Target, a DUF5615 family PIN-like protein from a Dehalococcoidia bacterium: MTAVRFMLDEHIHKGVAAGLRREGIESATVHELGRRTASDASHLEFGRQAGWVLVTFDGRLVGLATAMPEHAGVVLGRDQVHSVGQLVRSLAAIAAAQTMESFRSRVLYL

Starting antibody Fv: VH: EVHLVESGGALVKPGGSLKLSCAASGFGTSVGLRSWVRQTPDKRLEWVATITSFSSITYYPDSVKGQFTISRDNAKNTLYLQMSSLKSEDTAMYYCSIRYGIGMTYWGQGTSVTVSS VL: DVLMTQTPLSLPVSLGDQASISCKSSQSLLHSDGFTYLEWYLQKPGQSPKLLVYKVSNRASGVPDRFSGSGSGTDFTLKISRVEAEDLGTYYCFQRDGRNNAFGGGTKLEIK

A model of the two together, with the target as the first chain:
Amino acid sequence: MTAVRFMLDEHIHKGVAAGLRREGIESATVHELGRRTASDASHLEFGRQAGWVLVTFDGRLVGLATAMPEHAGVVLGRDQVHSVGQLVRSLAAIAAAQTMESFRSRVLYL
Amino acid sequence: EVHLVESGGALVKPGGSLKLSCAASGFGTSVGLRSWVRQTPDKRLEWVATITSFSSITYYPDSVKGQFTISRDNAKNTLYLQMSSLKSEDTAMYYCSIRYGIGMTYWGQGTSVTVSS
Amino acid sequence: DVLMTQTPLSLPVSLGDQASISCKSSQSLLHSDGFTYLEWYLQKPGQSPKLLVYKVSNRASGVPDRFSGSGSGTDFTLKISRVEAEDLGTYYCFQRDGRNNAFGGGTKLEIK
């Protein structure tokens, strides 16, 4: 079973990725993965192929993910609701409770 | 249950080289922030290397930079420390440690390195 | 590099006493994210170090509430309210800033 790792879309403060990495939880922004200009649908497909849970504030991504036969998982947060620290704590809790296998094709709302 | 087992410690002469290993079990593939920490005979602890999972970024203190190399083999879930140009001040117990999660750290029992004529 | 200074080097106590260990850093440990990554470890004889406190004041899982950490900036303290025999050993503070990490010199807690 494989530990959860998070890909953060461009709207999520980069401090979330840094905070997760400080706790040994693998995380990267789409910018760090070289995907700054890639489409939302391509993020979901990359996550499926490379094993990244997508973290986003964009509810349209949930619709796209639901239409896929499978995906690596999506965490939907709400912009302006979560501090950096709150996001780090919430994502760390997911990493503690889940694996890439158990989170596959799930959508979790924060 | 998480278990970390260091190996490869030995008695070596000054100027020699040695490669330490740390086998991890109870984790999946090579997750977490992985480090080597040494304890010298006077009981001081010194951090000597860290490797991240993402991009395999490595960090070292100035005291060992250029002499030690941390690496990992994800297929074997094993952490390595390649040590070269060893000096008497490198004599220590070498521990591996893993950080995965808030407030969650794991340590092995250590492997002993002695650098002596 | 950040220097970590621990005092005292040796702390003789009677069982049941309060113990207090100081750790000072050469520069502020306040990180840009608003947290301070200052930890305390206990190493008992013949064992590897074990985490007691993370982020200044948070006890690790299974650590009794007689242990408390406090401090900010450059000055940090670990207190043990009623020392028990299982608390004997060497205590280390540790800072981590992502690129550089450093331990304090250690404090041996021992019976008078």
């Amino acid at each position: 079973m494989t530990a959860v790792r998070f890909m953060l879309d461009e709207h999520i403060h980069k401090g979330v990725a840094a905070g997760l990495r400080r706790e040994g939880i693998e995380s990267a922004t789409v910018h760090e993965l070289g995907r700054r200009t890639a489409s939302d649908a391509s993020h979901l497909e990359f996550g499926r192929q490379a094993g990244w849970v997508l973290v986003t504030f964009d509810g349209r991504l949930v619709g796209l993910a639901t239409a896929m036969p499978e995906h690596a998982g999506v965490v939907l947060g709400r912009d302006q609701v979560h501090s950096v620290g709150q996001l780090v704590r919430s994502l760390a809790a997911i990493a503690a409770a889940q694996t890439m296998e158990s989170f596959r094709s799930r959508v979790l709302y924060l | 249950e998480v278990h970390l087992v260091e190996s490869g410690g030995a008695l070596v002469k000054p100027g020699g080289s040695l490669k330490l290993s740390c086998a991890a079990s109870g984790f999946g593939t090579s997750v977490g922030l992985r480090s080597w920490v040494r304890q010298t005979p006077d009981k001081r602890l010194e951090w000597v290397a860290t490797i991240t999972s993402f991009s395999s970024i490595t960090y070292y203190p100035d005291s060992v930079k250029g002499q030690f190399t941390i690496s990992r083999d994800n297929a074997k879930n094993t952490l390595y420390l390649q040590m070269s140009s060893l000096k008497s001040e490198d004599t220590a117990m070498y521990y591996c440690s893993i950080r995965y999660g808030i407030g969650m750290t794991y340590w092995g029992q250590g492997t002993s390195v002695t650098v002596s004529s | 590099d950040v220097l970590m200074t621990q005092t005292p080097l040796s702390l003789p106590v009677s069982l049941g006493d309060q113990a207090s260990i100081s750790c000072k850093s050469s520069q502020s440990l306040l990180h840009s994210d608003g947290f301070t990554y200052l930890e305390w470890y206990l190493q008992k004889p013949g064992q590897s170090p074990k985490l007691l406190v993370y982020k200044v004041s948070n006890r690790a899982s299974g650590v009794p509430d007689r242990f408390s950490g406090s401090g900010s900036g450059t000055d940090f303290t670990l207190k043990i309210s009623r020392v028990e025999a299982e608390d004997l050993g060497t205590y280390y503070c540790f800072q981590r800033d992502g690129r550089n990490n450093a331990f304090g010199g250690g404090t041996k807690l021992e019976i008078k």

The site covers the target's N-terminus, a helix carrying Arg22 and Glu23, the following loop from Gly24 to Glu26, and a helical stretch from Val84 to Ala95. Binder residues are labelled VH or VL and numbered sequentially along each chain; unlabelled residues are the target's. All structures and binding effects here come from computation, not laboratory testing. Each design is built on the best so far, the incumbent, and compared with it.

The first design has tyrosine in place of VH Phe54 and alanine in place of VH Gly101. This variant probably binds much less strongly. VH Phe54 in CDR-H2 starts against Glu26 and Trp52, while VH Gly101 in CDR-H3 forms a backbone-to-backbone hydrogen bond with Glu23. The variant cannot be placed reliably on the target. Even a methyl group may crowd such a close backbone approach, though the new hydroxyl could also be responsible.

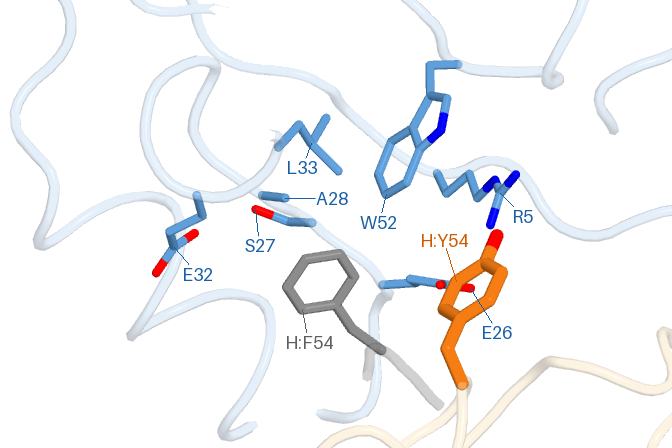
Tyrosine in place of VH Phe54 near Glu26 and Trp52, overlaid on the earlier pose, with the old side chain gray, the new one orange and target residues blue. Each close-up shows one of several predicted models, with close polar atoms joined by dashes; the description keeps to bonds found in a majority of the models.

Next come arginine in place of VH Phe54 and leucine in place of VL Gly98. This variant behaves as an improved binder in the prediction and becomes the incumbent. The arginine forms a salt bridge with Glu26 and a hydrogen bond to the Ala3 backbone, despite lying against the like-charged Arg5. In CDR-L3, the leucine rests against Arg22 where glycine had no steady contact, and neighbouring VL Asp97 gains a salt bridge to Arg22. Either edit could explain the gain.

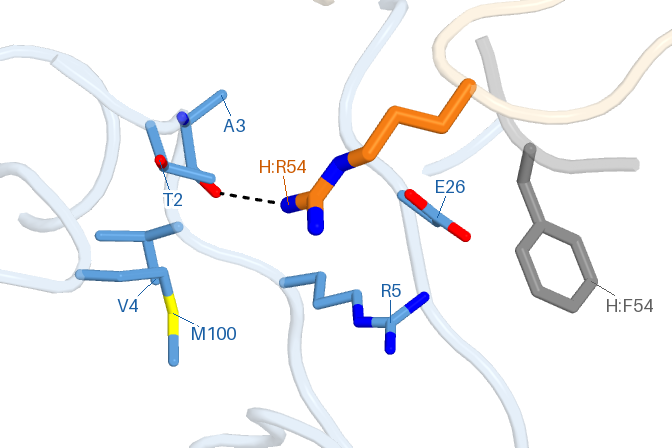
Arginine in place of VH Phe54 near Ala3, Arg5 and Glu26, with the old binder overlaid on the new pose.

With histidine in place of VH Gly32 and tyrosine in place of VH Gly101, the complex is predicted to be far weaker. VH Gly32 in CDR-H1 only grazes Gly24, and VH Gly101 holds the Glu23 backbone. No dependable pose emerges, plausibly because the rings need room that these close approaches lack.

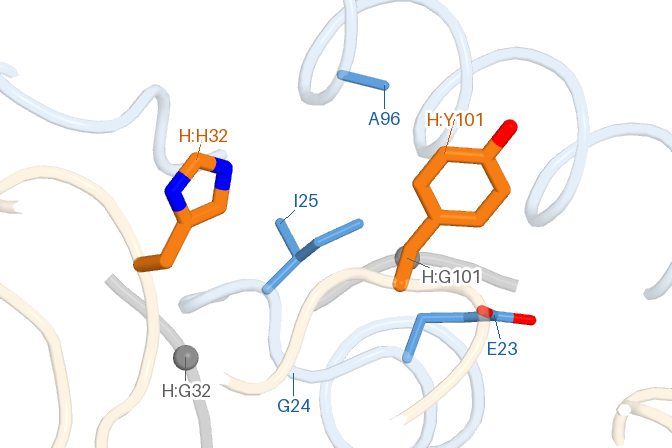
Tyrosine in place of VH Gly101 and histidine in place of VH Gly32, near Glu23, Gly24 and Ile25.

Relative to the incumbent, proline in place of VH Gly101 with arginine in place of VL Lys55 makes the modelled interaction much weaker. Both original residues engage Glu23, through a backbone hydrogen bond and a salt bridge respectively, and the variant has no clear binding mode. Arginine keeps the charge, whereas proline removes the backbone NH and restricts the loop, making it the likelier culprit.

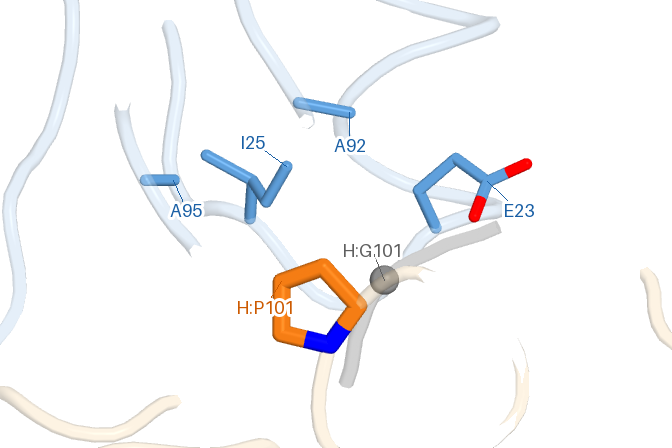
Proline in place of VH Gly101, near Glu23, Ile25 and Ala92.

If we introduce tyrosine in place of VH Val31 and asparagine in place of VH Arg54, binding is expected to improve, so both are carried forward. The valine hardly reaches Ala3, but the larger ring lies against Thr2 and Ala3, and VH Ser30 gains a hydrogen bond to the Ala3 backbone. Asparagine trades the Glu26 salt bridge for a hydrogen bond and removes the positive charge beside Arg5. Better coverage and less repulsion may both contribute.

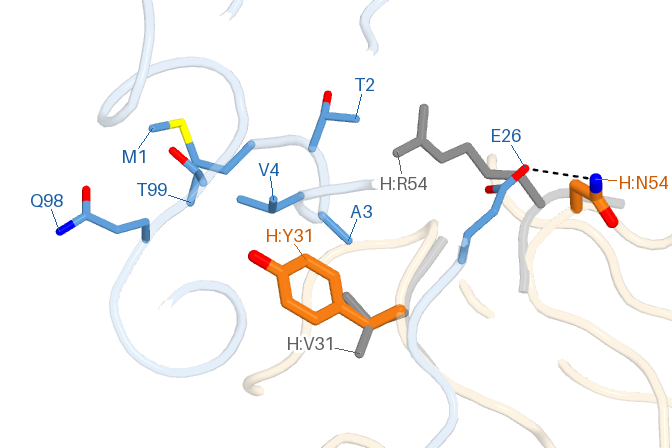
Asparagine in place of VH Arg54 and tyrosine in place of VH Val31, near Thr2, Ala3 and Glu26.

The variant with glycine in place of VH Tyr31 and lysine in place of VH Tyr100 probably binds far less strongly. The first ring covers Thr2 and Ala3; the second spans Ala3, Gly24, Ile25 and Ala95 and hydrogen-bonds to the Ala95 backbone. Without them the placement is uncertain. A charged, flexible lysine seems a poor match for that largely nonpolar patch.

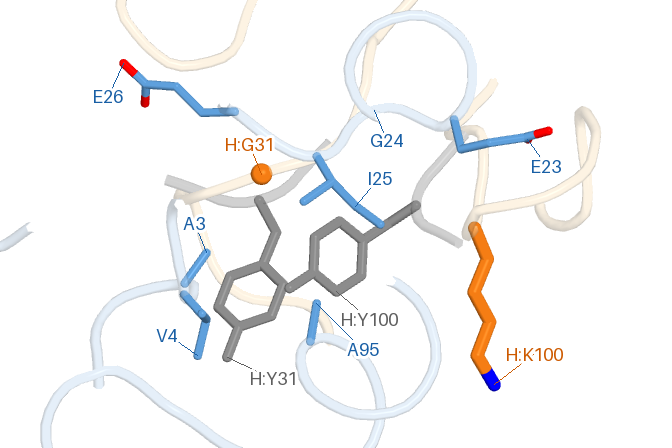
Lysine in place of VH Tyr100 and glycine in place of VH Tyr31, overlaid on the earlier pose near Ala3, Gly24, Ile25 and Ala95.

A design with proline in place of VH Ile102 and valine in place of VL Leu98 is modelled as a severely compromised binder. The isoleucine reaches from Glu23 to Val88, Arg89 and Ala92, linking the site's helices, and the leucine sits against Arg22. No convincing complex results. Both replacements are shorter, and proline may also distort the loop beside VH Gly101.

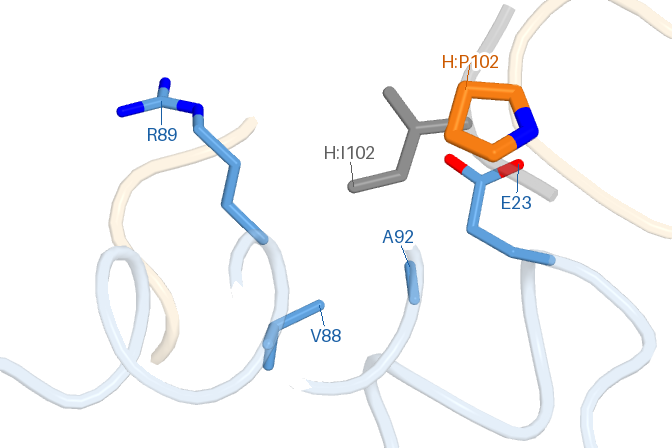
Proline in place of VH Ile102, near Glu23, Val88, Arg89 and Ala92.

When aspartate goes in place of VH Asn54 and asparagine in place of VL Asp33, the computed complex is much weaker. VH Asn54 hydrogen-bonds to Glu26, and VL Asp33 in CDR-L1 forms a salt bridge with Arg22. The new pose is unresolved, but electrostatics suggests a reason: one edit puts an acid beside an acid, and the other neutralizes an arginine's partner.

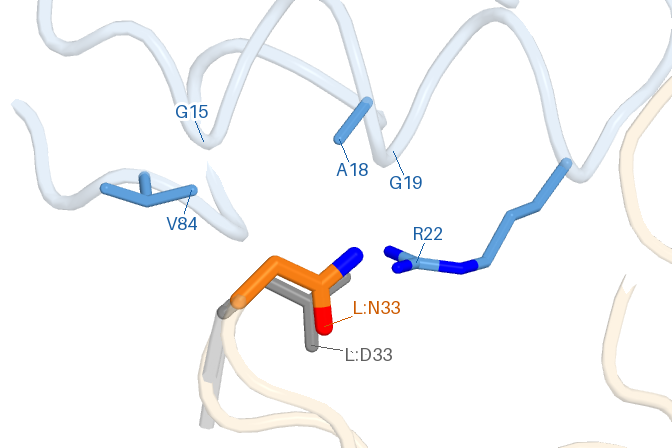
Asparagine in place of VL Asp33, overlaid on the earlier pose near Gly19, Arg22 and Val84.

Lysine in place of VH Leu33 with threonine in place of VH Ser53 makes the predicted interaction far weaker than the incumbent's. The leucine only brushes Arg21, Arg22 and Gly24, and the serine just reaches Glu26. Such light contacts hardly explain why the variant finds no reliable position, though the leucine may help shape its loop.

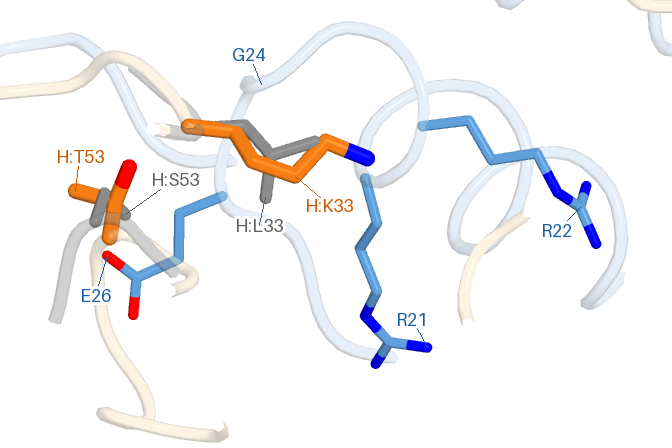
Lysine in place of VH Leu33 and threonine in place of VH Ser53, overlaid on the earlier pose near Arg21, Arg22, Gly24 and Glu26.

If aspartate is introduced in place of VH Gly32 and asparagine in place of VH Leu33, binding is expected to weaken sharply. Both originals skim the surface around Gly24, and the variant's pose is unclear. Polar groups here might lose their water without finding partners, or disturb CDR-H1.

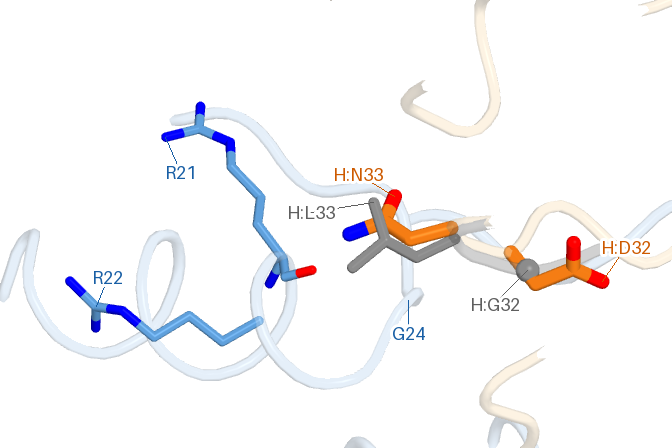
Asparagine in place of VH Leu33 and aspartate in place of VH Gly32, overlaid on the earlier pose near Arg21, Arg22 and Gly24.

The design with methionine in place of VH Arg99 and isoleucine in place of VL Leu98 probably binds much less strongly. VH Arg99 lies along Glu23 and forms a salt bridge that methionine cannot supply. Isoleucine, like valine earlier, branches near the backbone and may fit against Arg22 less well than leucine. With no trustworthy pose, either could be the cause.

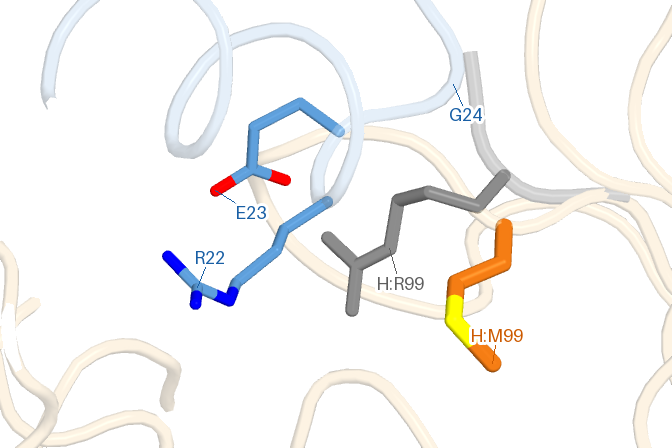
Methionine in place of VH Arg99, overlaid on the earlier pose near Arg22, Glu23 and Gly24.

With glutamate in place of VH Ser30 and tryptophan in place of VL Phe35, the design behaves computationally as a badly compromised binder. The serine hydrogen-bonds to the Ala3 backbone, and the phenylalanine lies over Gly85. The variant does not dock convincingly. Glutamate cannot donate a side-chain hydrogen bond as serine can, and tryptophan may be too broad to sit against the helix.

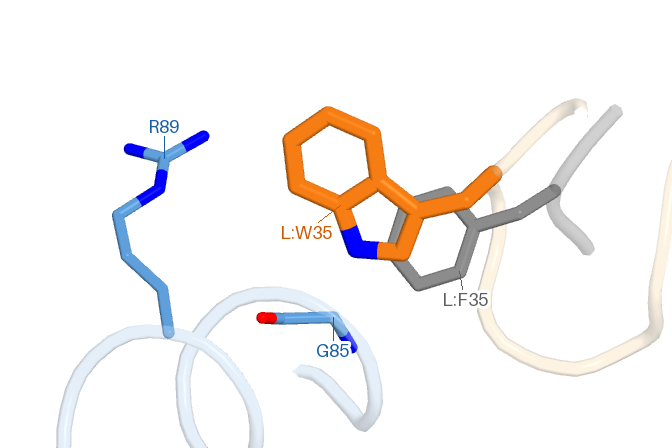
Tryptophan in place of VL Phe35, near Gly85 and Arg89.

When the edits are aspartate in place of VH Ser30 and threonine in place of VH Leu33, the predicted complex is again far weaker. The Ala3 hydrogen bond and the light contacts around Arg21 to Gly24 give way to an uncertain pose. Both edits echo earlier losses, suggesting that an acid at the first position or a polar residue at the second is unwelcome.

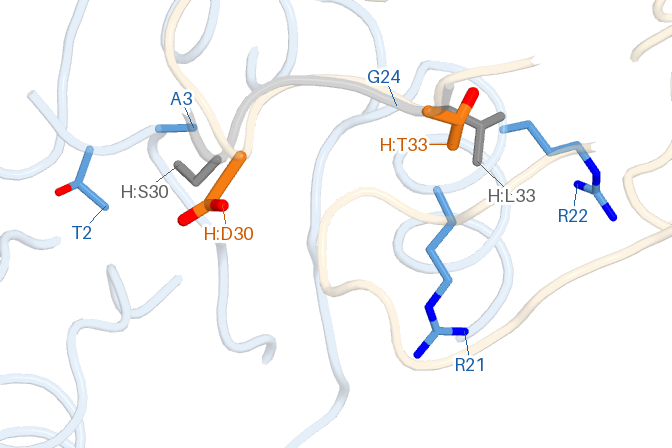
Aspartate in place of VH Ser30 and threonine in place of VH Leu33, overlaid on the earlier pose near Ala3, Arg21, Arg22 and Gly24.

Relative to the incumbent, phenylalanine in place of VH Asn54 with lysine in place of VH Met104 makes the modelled interaction stronger, and both edits are kept. The restored ring gives up the Glu26 hydrogen bond but lies across Arg5 and Glu26, plausibly suiting their aliphatic stems. Neither residue at VH 104 has a steady target contact, so any effect there is presumably indirect.

Contacts also shift elsewhere. VL His31 gains a hydrogen bond to Arg22, VL Asp33 gains a backbone-to-backbone bond with Gly85, and VL Phe35 reaches Arg89. Meanwhile VH Tyr100 leaves Ala95, VH Ile102 leaves Val88, and VL Arg96 loses its bond to the Arg22 backbone.

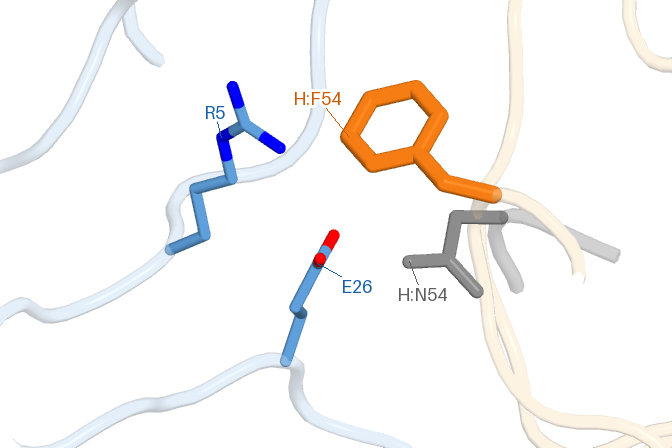
Phenylalanine in place of VH Asn54, near Arg5 and Glu26.

If we put histidine in place of VH Tyr31 and aspartate in place of VH Tyr100, binding is expected to weaken. Histidine only grazes Thr2, where tyrosine covers Thr2 and Ala3. Aspartate gives up the spread over Ala3, Gly24 and Ile25, merely brushing Gly24 and the like-charged Glu23. VH Ile102 also loses Arg89, although VL Arg96 picks up contact with Arg22. Lost aromatic coverage is the likely cost.

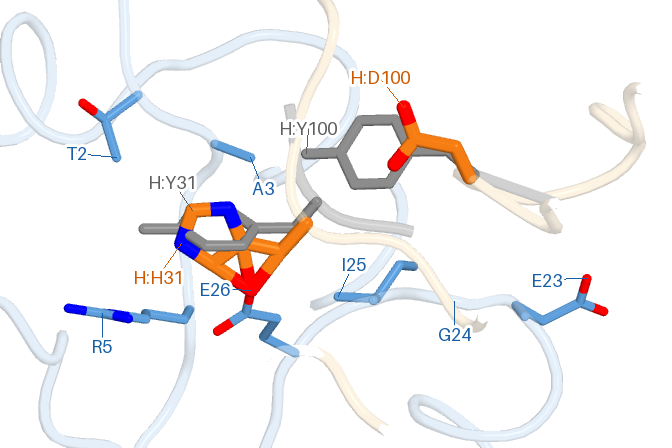
Histidine in place of VH Tyr31 and aspartate in place of VH Tyr100, near Thr2, Ala3, Glu23, Gly24 and Ile25.

The variant with glutamate in place of VL Asp33 and isoleucine in place of VL Tyr37 probably binds far less strongly. The aspartate pairs with Arg22, touches Val84 and bonds to the Gly85 backbone, while the tyrosine lies against Arg22 and Glu23. No pose can be trusted here. Glutamate keeps the charge but may overreach, and isoleucine lacks the ring's span.

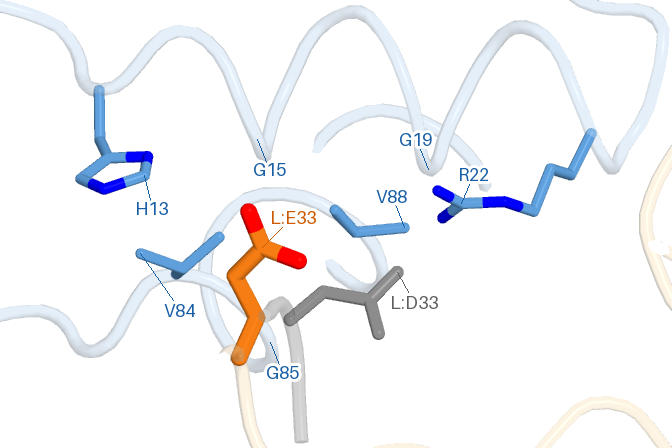
Glutamate in place of VL Asp33, overlaid on the earlier pose near Arg22, Val84 and Gly85.

Glutamine in place of VH Leu33 with isoleucine in place of VL Tyr37 gives a severely compromised binder in the prediction. Glutamine adds a hydrogen bond to the Arg21 backbone and closer contact with Gly24, but isoleucine scarcely reaches Arg22 and Glu23. VH Arg99 loses its Glu23 salt bridge, VH Tyr31 loses Thr2, and VH Ile102 loses Arg89. New polar contacts from VH Ser56 to Glu26 and from VL Arg96 to Arg22 and Glu23 apparently cannot offset the looser fit.

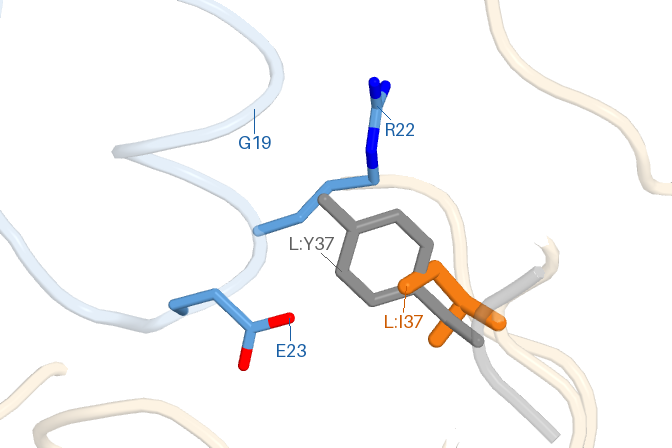
Isoleucine in place of VL Tyr37, near Gly19, Arg22 and Glu23.

When glycine goes in place of VH Ser53 and tyrosine in place of VL His31, the computed complex is weaker. Glycine makes a backbone hydrogen bond to Glu26, which serine only brushes. Tyrosine still touches Arg22 but lacks histidine's hydrogen bond, and VL Phe35 loses Val88 and Arg89. The larger ring may be nudging CDR-L1 off that helix.

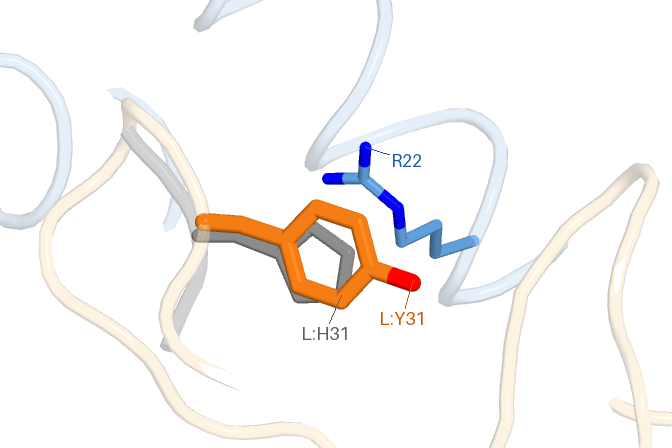
Tyrosine in place of VL His31, beside Arg22.

The best design overall carries VH Tyr31, VH Lys104 and VL Leu98, with VH Phe54 back as it began. It has a confidently modelled interface and is predicted to bind far better than the starting Fv.

Its sequence: VH: EVHLVESGGALVKPGGSLKLSCAASGFGTSYGLRSWVRQTPDKRLEWVATITSFSSITYYPDSVKGQFTISRDNAKNTLYLQMSSLKSEDTAMYYCSIRYGIGKTYWGQGTSVTVSS VL: DVLMTQTPLSLPVSLGDQASISCKSSQSLLHSDGFTYLEWYLQKPGQSPKLLVYKVSNRASGVPDRFSGSGSGTDFTLKISRVEAEDLGTYYCFQRDLRNNAFGGGTKLEIK

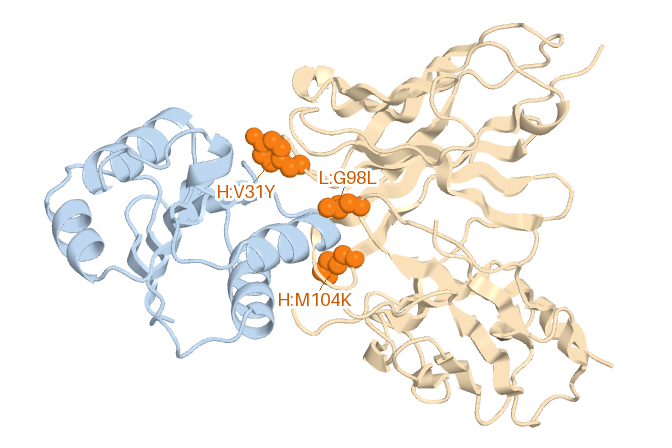
The whole final complex, with the target pale blue, the binder pale orange and side chains that differ from the start as orange spheres.

Since every design changes two residues, the lessons for individual positions are inferences. The predictions favor a binder that surrounds Arg22 and Glu23. Arg22 is met by acids at VL Asp33 and VL Asp97, a hydrogen bond from VL His31, and the bulk of VL Tyr37 and VL Leu98. Glu23 is met by positive charges at VH Arg99 and VL Lys55, and by the backbone of VH Gly101.

Around that centre, they favor aromatic and nonpolar cover: VH Tyr31 over Thr2 and Ala3, VH Tyr100 over Ala3, Gly24 and Ile25, and VH Ile102 and VL Phe35 against the helix carrying Arg89. VH 54, facing Arg5 and Glu26, accommodates phenylalanine, arginine or asparagine in successive incumbents.

The designs predicted to bind worse suggest avoiding replacements for VH Gly32 or VH Gly101, polar residues at VH 33, acids at VH 30 or VH 54, and charges at VH 100. Even conservative edits at VL Asp33 and VL Leu98 appear only in losing designs, so the predictions favor preserving both shape and charge around Arg22.